# Tuning an antibody against a transglycosylase SLT domain protein

The target was a transglycosylase SLT domain-containing protein from Paracidovorax wautersii, possibly a single domain of the full protein.

Target sequence: MVTQNALSADADQCIAAAAQYHRVNAEVLRSILNIESGFKPGTVSKNTDQSIDVGMGGTNSIHFPELAKFGITPQHLLAPCNSIFTTAWLLGRAVRRHGESWYGYAAFHSTTPYFNSRYQILIHNDLVRRGRKNGTLISVPPLKAP

The site comprised V44, K46, Q50 and I52 in strands, T73 in a loop, and S61, F64, P65, E66, A68, K69, P74, Q75 and L78 in helices. The binder was an antibody Fv, with residues labelled HC or LC for its heavy or light chain and numbered sequentially along each. Residues without either label belong to the target.

Starting antibody: VH: DVQLQESGPSLVKPSQTLSLTCSVTGDSIEDERWSWIRKFPGNRLEYMGYVKDEDDILYNPSLKSRISITRDTSKNQYYLDLNSVTTEDTATYYCANYKGNYWGQGTLVTVSA VL: DIVLTQSPATLSVTPGNSVSLSCRASQSILILLHWYQQKSHESPRLLIKFADDLESGIPSRFSGSGSGTDFTLSINSVETEDFGMYFCQQTDNFPTTFGGGTKLEIK

Co-folded model of the target and the binder:
């Protein structure tokens, strides 16, 4: 898949290692990284709710105090592998808390029903585009203005 | 609209525990991080810590053994306990959400013999 | 802890003129720098978050810029209600810390 471009061999190794270490589905992890940044390291994005996302995995600023308990700063998230491992850790926590299910995977992003369902569609569509899931693309519901 | 109001004693003796209450109206406290910040004489601000739930609490290391921040969702209140106070703890104490866009009015607490 | 150094300590300005306030971090904090205003006998009021994102309800004469270690709060055409203390805050590293403040006063 030529459109999956931009992912380096180093990032692939980090995805595999992080998925193994945190016991998460590597294809879901890869989808999240693509959805959040298109695999672009060093990304800093502002959200409509006036939070920010940092790094390849789009780690939201709501998590920064929790990451601080482990000595992880937003600066660390600019490095690809650090962001990938942090993303895997957050995904694993979401799955442990909410179940190994589409809801649980999308709980990485949100536990609010509307946004969770929307994120499930984003993961589904990414997997279908990458040939990792059979199906057709589903129309993505709009973000609601704050 | 969300409003925060601090309450508690204005005078505390050294070695006692300073206990403050923040009452929140206009929204539930359940899904957000709620902070205590203090301002010393001379305009120095210090972040003390926050509470959200049993698994998401963080305290300034400078206060680690003396501070406890707790909540009661049925009353929509959260609390500060600061043990073993000294005159160095004299400050105006504020409650605020972690994002910093809602603050209480502040309450001056003087620690004096 | 990350130290935020604000300068100048006091800034005197005639209403109608523009000013800039500086906040310098002891290490890079990306854009995790926020600005507060505090007038006498009031609580802090959030003005700007994430270096340049204006908080809802704050007048457009306030703006922020910078990333990394050097940050600026600008007030275009200062009004009389703008006099007071201004603090920067970082949320890159815990404990979150505040600068020492800049007093904006009438010239």
């Amino acid at each position: 898949m030529v459109t999956q471009n931009a992912l380096s061999a180093d990032a692939d190794q980090c995805i595999a290692a992080a998925a193994q270490y945190h016991r998460v589905n590597a294809e879901v992890l890869r989808s999240i990284l693509n959805i959040e940044s298109g695999f672009k390291p060093g990304t800093v994005s502002k959200n409509t709710d006036q939070s920010i996302d940092v790094g390849m995995g789009g780690t939201n600023s709501i998590h920064f105090p929790e990451l601080a308990k482990f000595g992880i700063t937003p600066q660390h998230l600019l490095a690809p592998c650090n962001s990938i491992f942090t993303t895997a850790w957050l995904l694993g926590r979401a799955v442990r808390r909410h179940g190994e299910s589409w809801y649980g995977y999308a709980a990485f992003h949100s536990t609010t029903p509307y946004f969770n369902s929307r994120y499930q569609i984003l993961i589904h569509n990414d997997l279908v585009r990458r040939g990792r899931k059979n199906g057709t693309l589903i129309s993505v519901p709009p973000l609601k203005a704050p | 609209d969300v409003q925060l109001q601090e309450s508690g004693p204005s005078l505390v003796k050294p070695s006692q525990t300073l206990s403050l209450t923040c009452s929140v109206t206009g929204d539930s406290i359940e899904d957000e991080r709620w902070s205590w910040i203090r301002k010393f004489p001379g305009n120095r601000l210090e972040y003390m810590g926050y509470v959200k739930d049993e698994d998401d609490i963080l305290y300034n290391p400078s206060l680690k053994s003396r501070i406890s921040i707790t909540r009661d969702t049925s009353k929509n209140q959260y609390y500060l306990d600061l043990n073993s106070v000294t005159t160095e703890d004299t400050a105006t104490y504020y409650c605020a959400n972690y994002k910093g866009n809602y603050w209480g009015q502040g309450t001056l607490v003087t620690v004096s013999a | 802890d990350i130290v935020l150094t604000q300068s100048p300590a006091t800034l005197s300005v005639t209403p109608g003129n523009s000013v800039s306030l500086s906040c310098r971090a002891s290490q890079s904090i990306l854009i995790l720098l926020h600005w507060y205003q505090q007038k006498s006998h009031e609580s802090p009021r959030l003005l700007i978050k994430f270096a340049d994102d204006l908080e809802s309800g704050i007048p457009s004469r306030f703006s922020g810029s910078g990333s990394g270690t050097d940050f600026t709060l600008s007030i275009n055409s200062v009004e009389t209600e703008d006099f007071g203390m201004y603090f920067c805050q970082q949320t890159d590293n815990f404990p979150t810390t505040f600068g020492g403040g800049t007093k904006l006063e009438i010239k």

All structures and effects described here were predicted by computation, and real binding may differ. Each candidate was made from, and compared with, the best design so far, called the baseline. The first baseline was the starting antibody, which could not be placed on the target with confidence.

## The CDR loops of both chains

Bearing the HC D56N substitution, the first candidate was predicted to bind less strongly. The mutation removed a negative charge from HC CDR2 with little change in shape. Neither version docked convincingly, so contacts could not explain the decline.

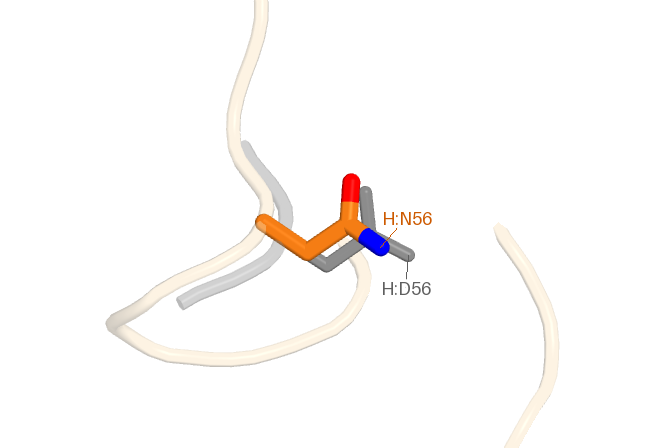
HC D56N, with the old binder laid onto the new pose, the old side chain gray and the new one orange; target residues, blue in these close-ups, are too distant to appear here. Throughout, dashed lines are the polar contacts of just the one model drawn; the text counts only contacts that most of the models share.

The predicted effect of LC L30N/I31M on binding was unfavorable. In LC CDR1, a leucine became a polar amide and a branched isoleucine became a flexible methionine. The pose remained uncertain, and neither mutation could be blamed individually.

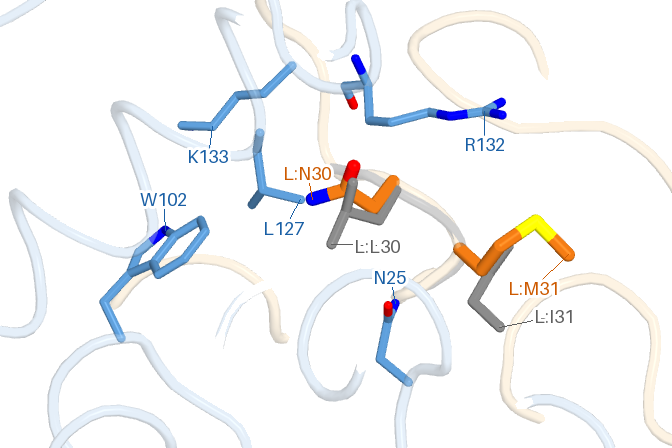
LC L30N/I31M, with the old binder laid onto the new pose, and target residues N25, W102, L127, R132 and K133.

With HC D55E/LC D92V, the antibody was expected to grip the target less well. One mutation lengthened an acidic side chain in HC CDR2, and the other replaced an acid in LC CDR3 with a hydrophobic group. No trustworthy interface emerged to show which mattered.

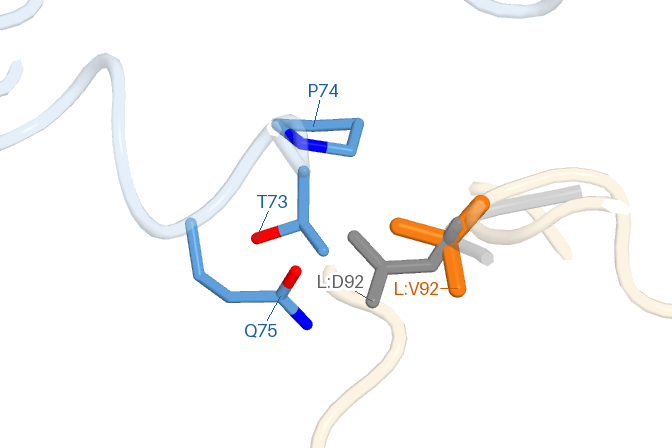
LC D92V with target residues T73, P74 and Q75.

The HC R33S change seemed to hurt modelled binding. Serine removed both positive charge and bulk from HC CDR1, but without a dependable pose the importance of each was unknown.

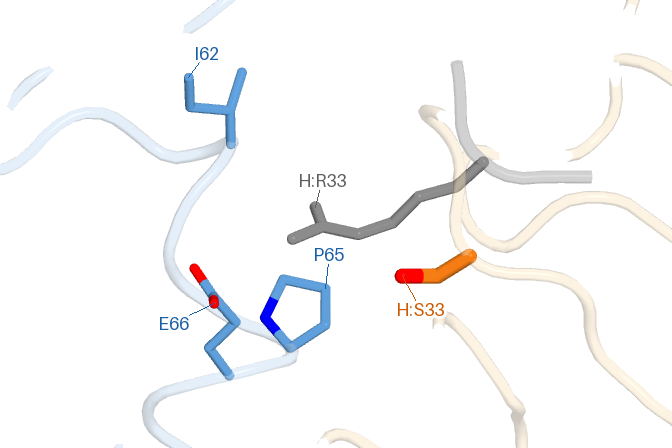
HC R33S with target residues I62, P65 and E66.

For HC D56G/LC S28A, predicted affinity worsened. The pair stripped a side chain from HC CDR2 and a hydroxyl from LC CDR1. Docking was again too uncertain to supply a reason.

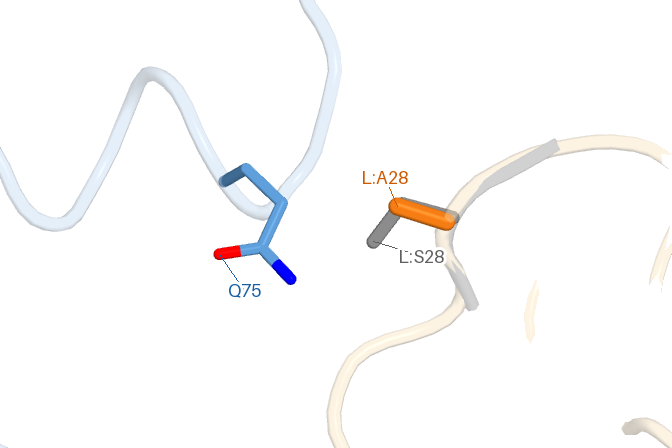
LC S28A, with the old binder laid onto the new pose, and target residue Q75.

Carrying LC I31Y/L54N, the next candidate bound less strongly in the model. It had a bulky ring in LC CDR1 and an amide in place of leucine in LC CDR2, but still no reliable contacts to interpret.

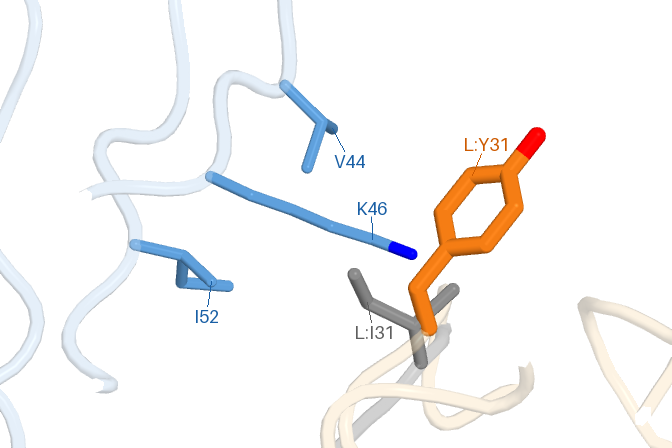
LC I31Y with target residues V44, K46 and I52.

The computed effect of HC R33S/LC N93G was unfavorable. Adding a glycine in LC CDR3 did not rescue the serine mutation or settle the pose. The starting antibody therefore remained the baseline.

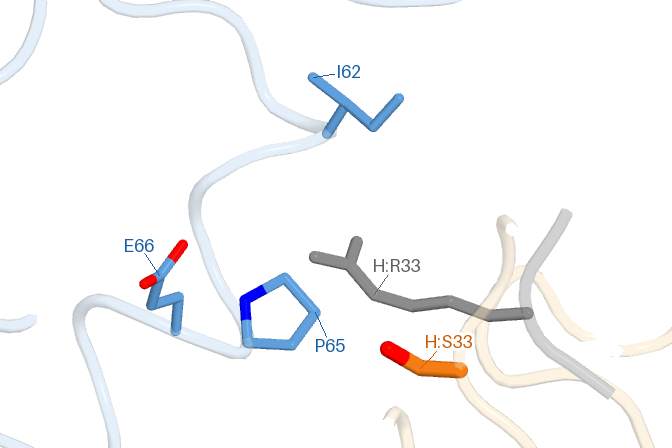
HC R33S with target residues I62, P65 and E66.

## LC CDR2 and HC CDR1

With LC F50Y/D53S, the antibody was predicted to grip the target better, and it now had a credible pose. LC Y50 packed against I52, formed a backbone hydrogen bond with K46 and hydrogen-bonded to S61. LC S53 also hydrogen-bonded to K46.

Tyrosine kept the ring of phenylalanine while adding a hydroxyl, which plausibly suited a surface mixing hydrophobic and polar groups. Because the mutations arrived together, their contributions could not be separated. Both were carried into the new baseline.

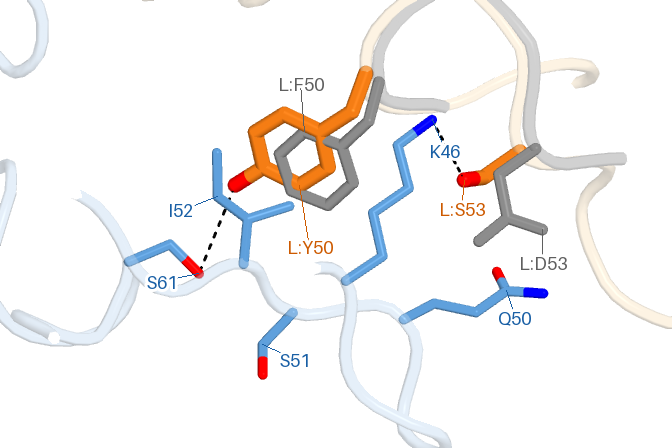
LC F50Y/D53S with target residues K46, Q50, S51, I52 and S61.

The HC R33Y/LC E55Q change appeared to help predicted binding greatly. HC R33 had lain against P65 and hydrogen-bonded to the backbone of I62. Tyrosine gave up that bond but kept the contact with P65, and aromatic rings generally pack well against proline. In LC CDR2, E55 had only grazed Q50, whereas LC Q55 hydrogen-bonded to it.

HC CDR2 also engaged: HC Y50 hydrogen-bonded to the backbone of P65, HC D56 met K69, and HC L58 rested against A68. The large gain may thus have reflected better seating of the whole antibody, and neither mutation could claim it alone. This candidate became the baseline.

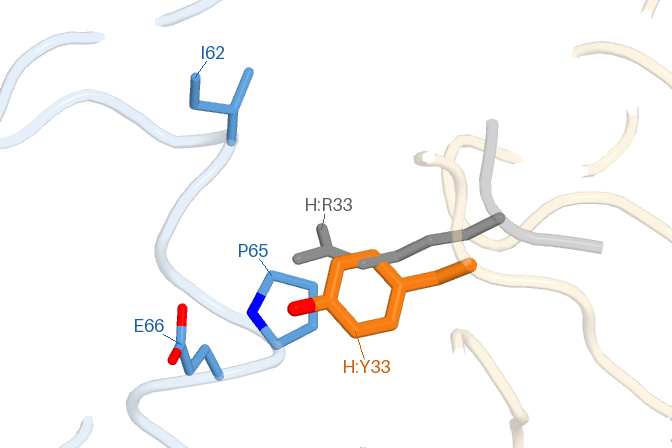
HC R33Y with target residues I62, P65 and E66.

## The light chain beside Q50 and Q75

For LC Q55M, predicted affinity was essentially maintained. Methionine exchanged the hydrogen bond to Q50 for packing against the same residue. This suggested that the bond was dispensable when a neutral side chain of similar length took its place. The baseline kept glutamine.

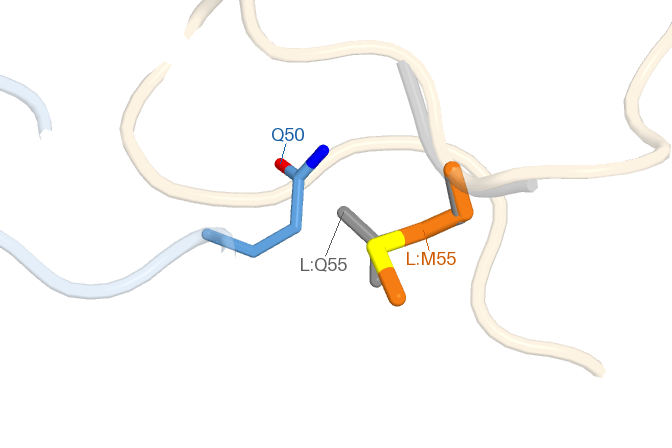
LC Q55M with target residue Q50.

Bearing LC I29V, the antibody was expected to bind with about the same strength. Isoleucine and valine in this LC CDR1 position both merely brushed Q75, so removing a methyl group probably cost little. The mutation was not retained.

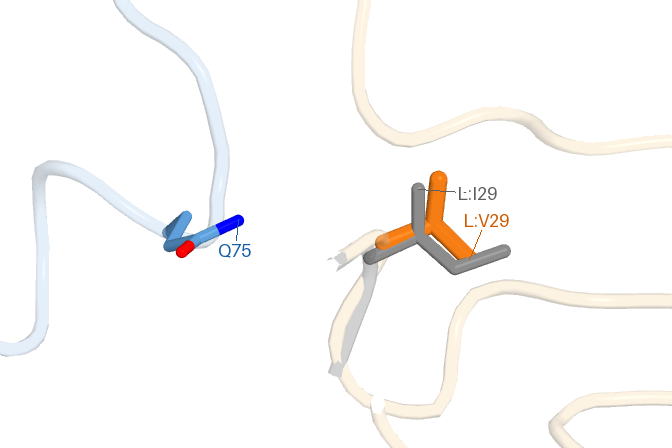
LC I29V with target residue Q75.

## HC CDR2 and the helix from P65 to K69

The predicted effect of HC Y50W was favorable. Tyrosine had packed against P65 and hydrogen-bonded to its backbone. Tryptophan lost the bond, but its larger ring reached both P65 and K69, whose long side chain offers hydrocarbon surface as well as charge.

Elsewhere, LC L32 gained contact with I52, and HC D56 no longer sat close to the like-charged E66. Broader packing and reduced repulsion could both have contributed. The mutation joined the baseline.

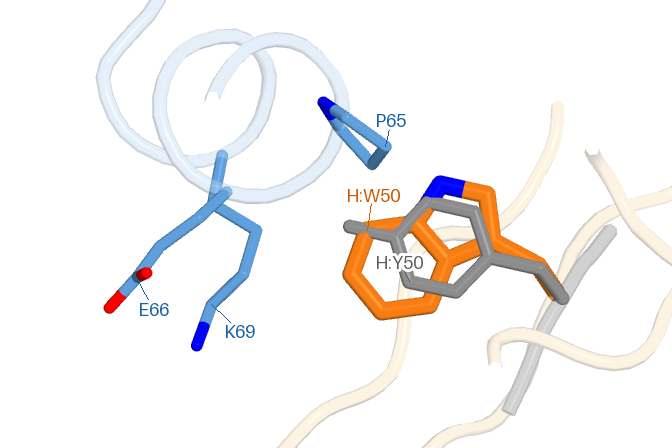
HC Y50W with target residues P65, E66 and K69.

With HC W50Y/LC L32V, the modelled grip on the target weakened. Tyrosine regained its bond to the P65 backbone but lost K69, and HC D56 again approached E66. LC L32 had packed against I52, F64 and P74, while the shorter valine reached only P74. Nearby, LC L30 traded Q75 for V44.

Thinner packing and renewed repulsion were both plausible causes, so the loss could not be assigned to valine alone. The baseline stood.

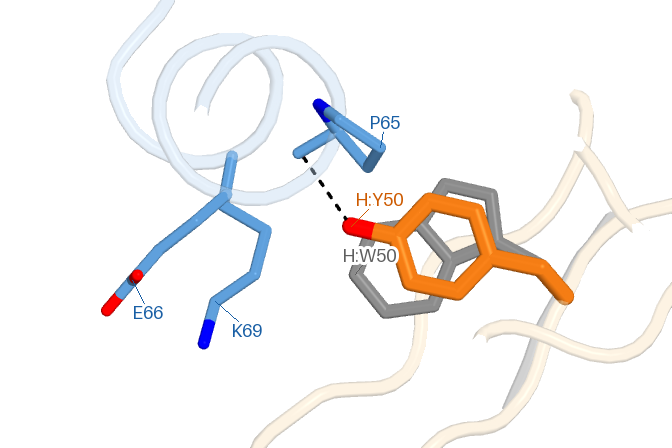
HC W50Y with target residues P65, E66 and K69.

The HC D56N change, tried on this baseline, seemed to do little to predicted binding. Asparagine replaced a salt bridge to K69 with a hydrogen bond, suggesting that a neutral polar partner was enough. The same mutation had fared worse in the starting antibody, a reminder that an effect depends on its background. Aspartate was kept.

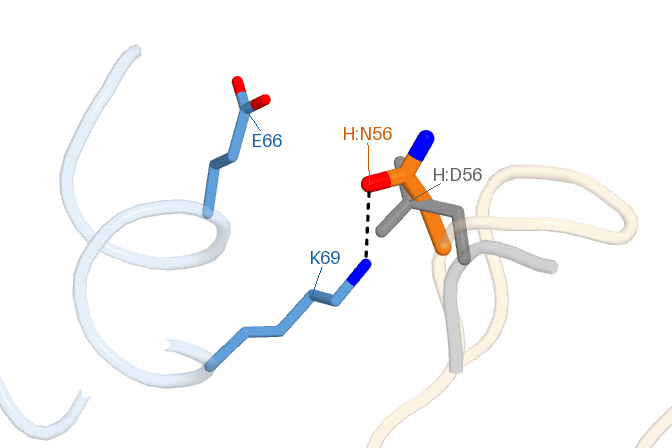
HC D56N with target residues E66 and K69.

For HC W50Y/D56N, computed affinity stayed about level. Tyrosine again bonded to the P65 backbone instead of packing on K69, HC N56 hydrogen-bonded to K69, and LC L32 lost contact with I52.

Returning to tyrosine might have been expected to undo the earlier gain. This time, however, HC position 56 carried no charge to repel E66. One inference was that tryptophan and asparagine relieved the same problem, which would also explain why combining them had added nothing. The baseline was unchanged.

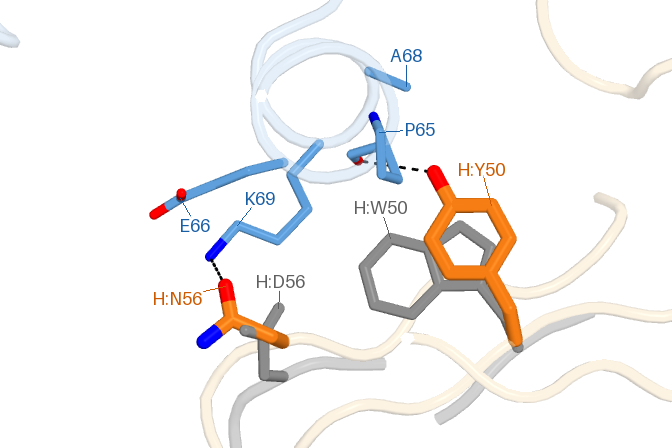
HC W50Y/D56N with target residues P65, E66, A68 and K69.

## The assembled interface

The best design carried HC R33Y/Y50W and LC F50Y/D53S/E55Q. It was predicted to bind far better than the starting antibody, although its interface was modelled with only moderate confidence.

Final antibody: VH: DVQLQESGPSLVKPSQTLSLTCSVTGDSIEDEYWSWIRKFPGNRLEYMGWVKDEDDILYNPSLKSRISITRDTSKNQYYLDLNSVTTEDTATYYCANYKGNYWGQGTLVTVSA VL: DIVLTQSPATLSVTPGNSVSLSCRASQSILILLHWYQQKSHESPRLLIKYADSLQSGIPSRFSGSGSGTDFTLSINSVETEDFGMYFCQQTDNFPTTFGGGTKLEIK

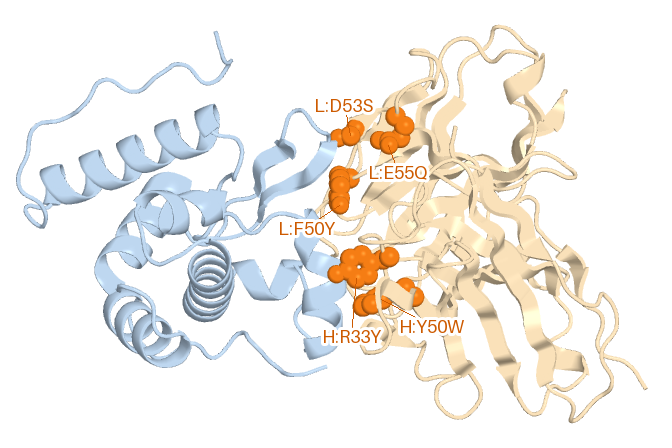
The whole final complex, with the target pale blue, the binder pale orange and side chains that differ from the start shown as orange spheres.

## What the predictions favored

On the helix, the predictions favored aromatic side chains around P65, supplied by HC Y33, W50 and Y98. HC W50 and L58 packed along K69, with the leucine also covering A68. HC position 56 accepted either an acid or an amide as a partner for K69.

In LC CDR1, the favored design presented aliphatic side chains. LC L30 covered P74, Q75 and L78, LC I31 lay against V44, K46 and I52, and LC L32 spanned I52, F64 and P74.

LC CDR2 combined packing with polar pairing. LC Y50 rested on I52 and kept its backbone bond with K46, while LC D52 formed a salt bridge to that lysine. Q50 made a backbone hydrogen bond with LC L54 and tolerated glutamine or methionine at LC position 55. In LC CDR3, D92 bonded to the backbone of Q75 and LC N93 touched T73, though neither position was varied alone.

The predictions argued against serine at HC position 33 and, by inference, against letting an acid crowd E66. More tentatively, since those mutations came in pairs, they discouraged altering the aliphatic residues at LC positions 30 to 32. They gave little reason to preserve an individual hydrogen bond where good packing could replace it.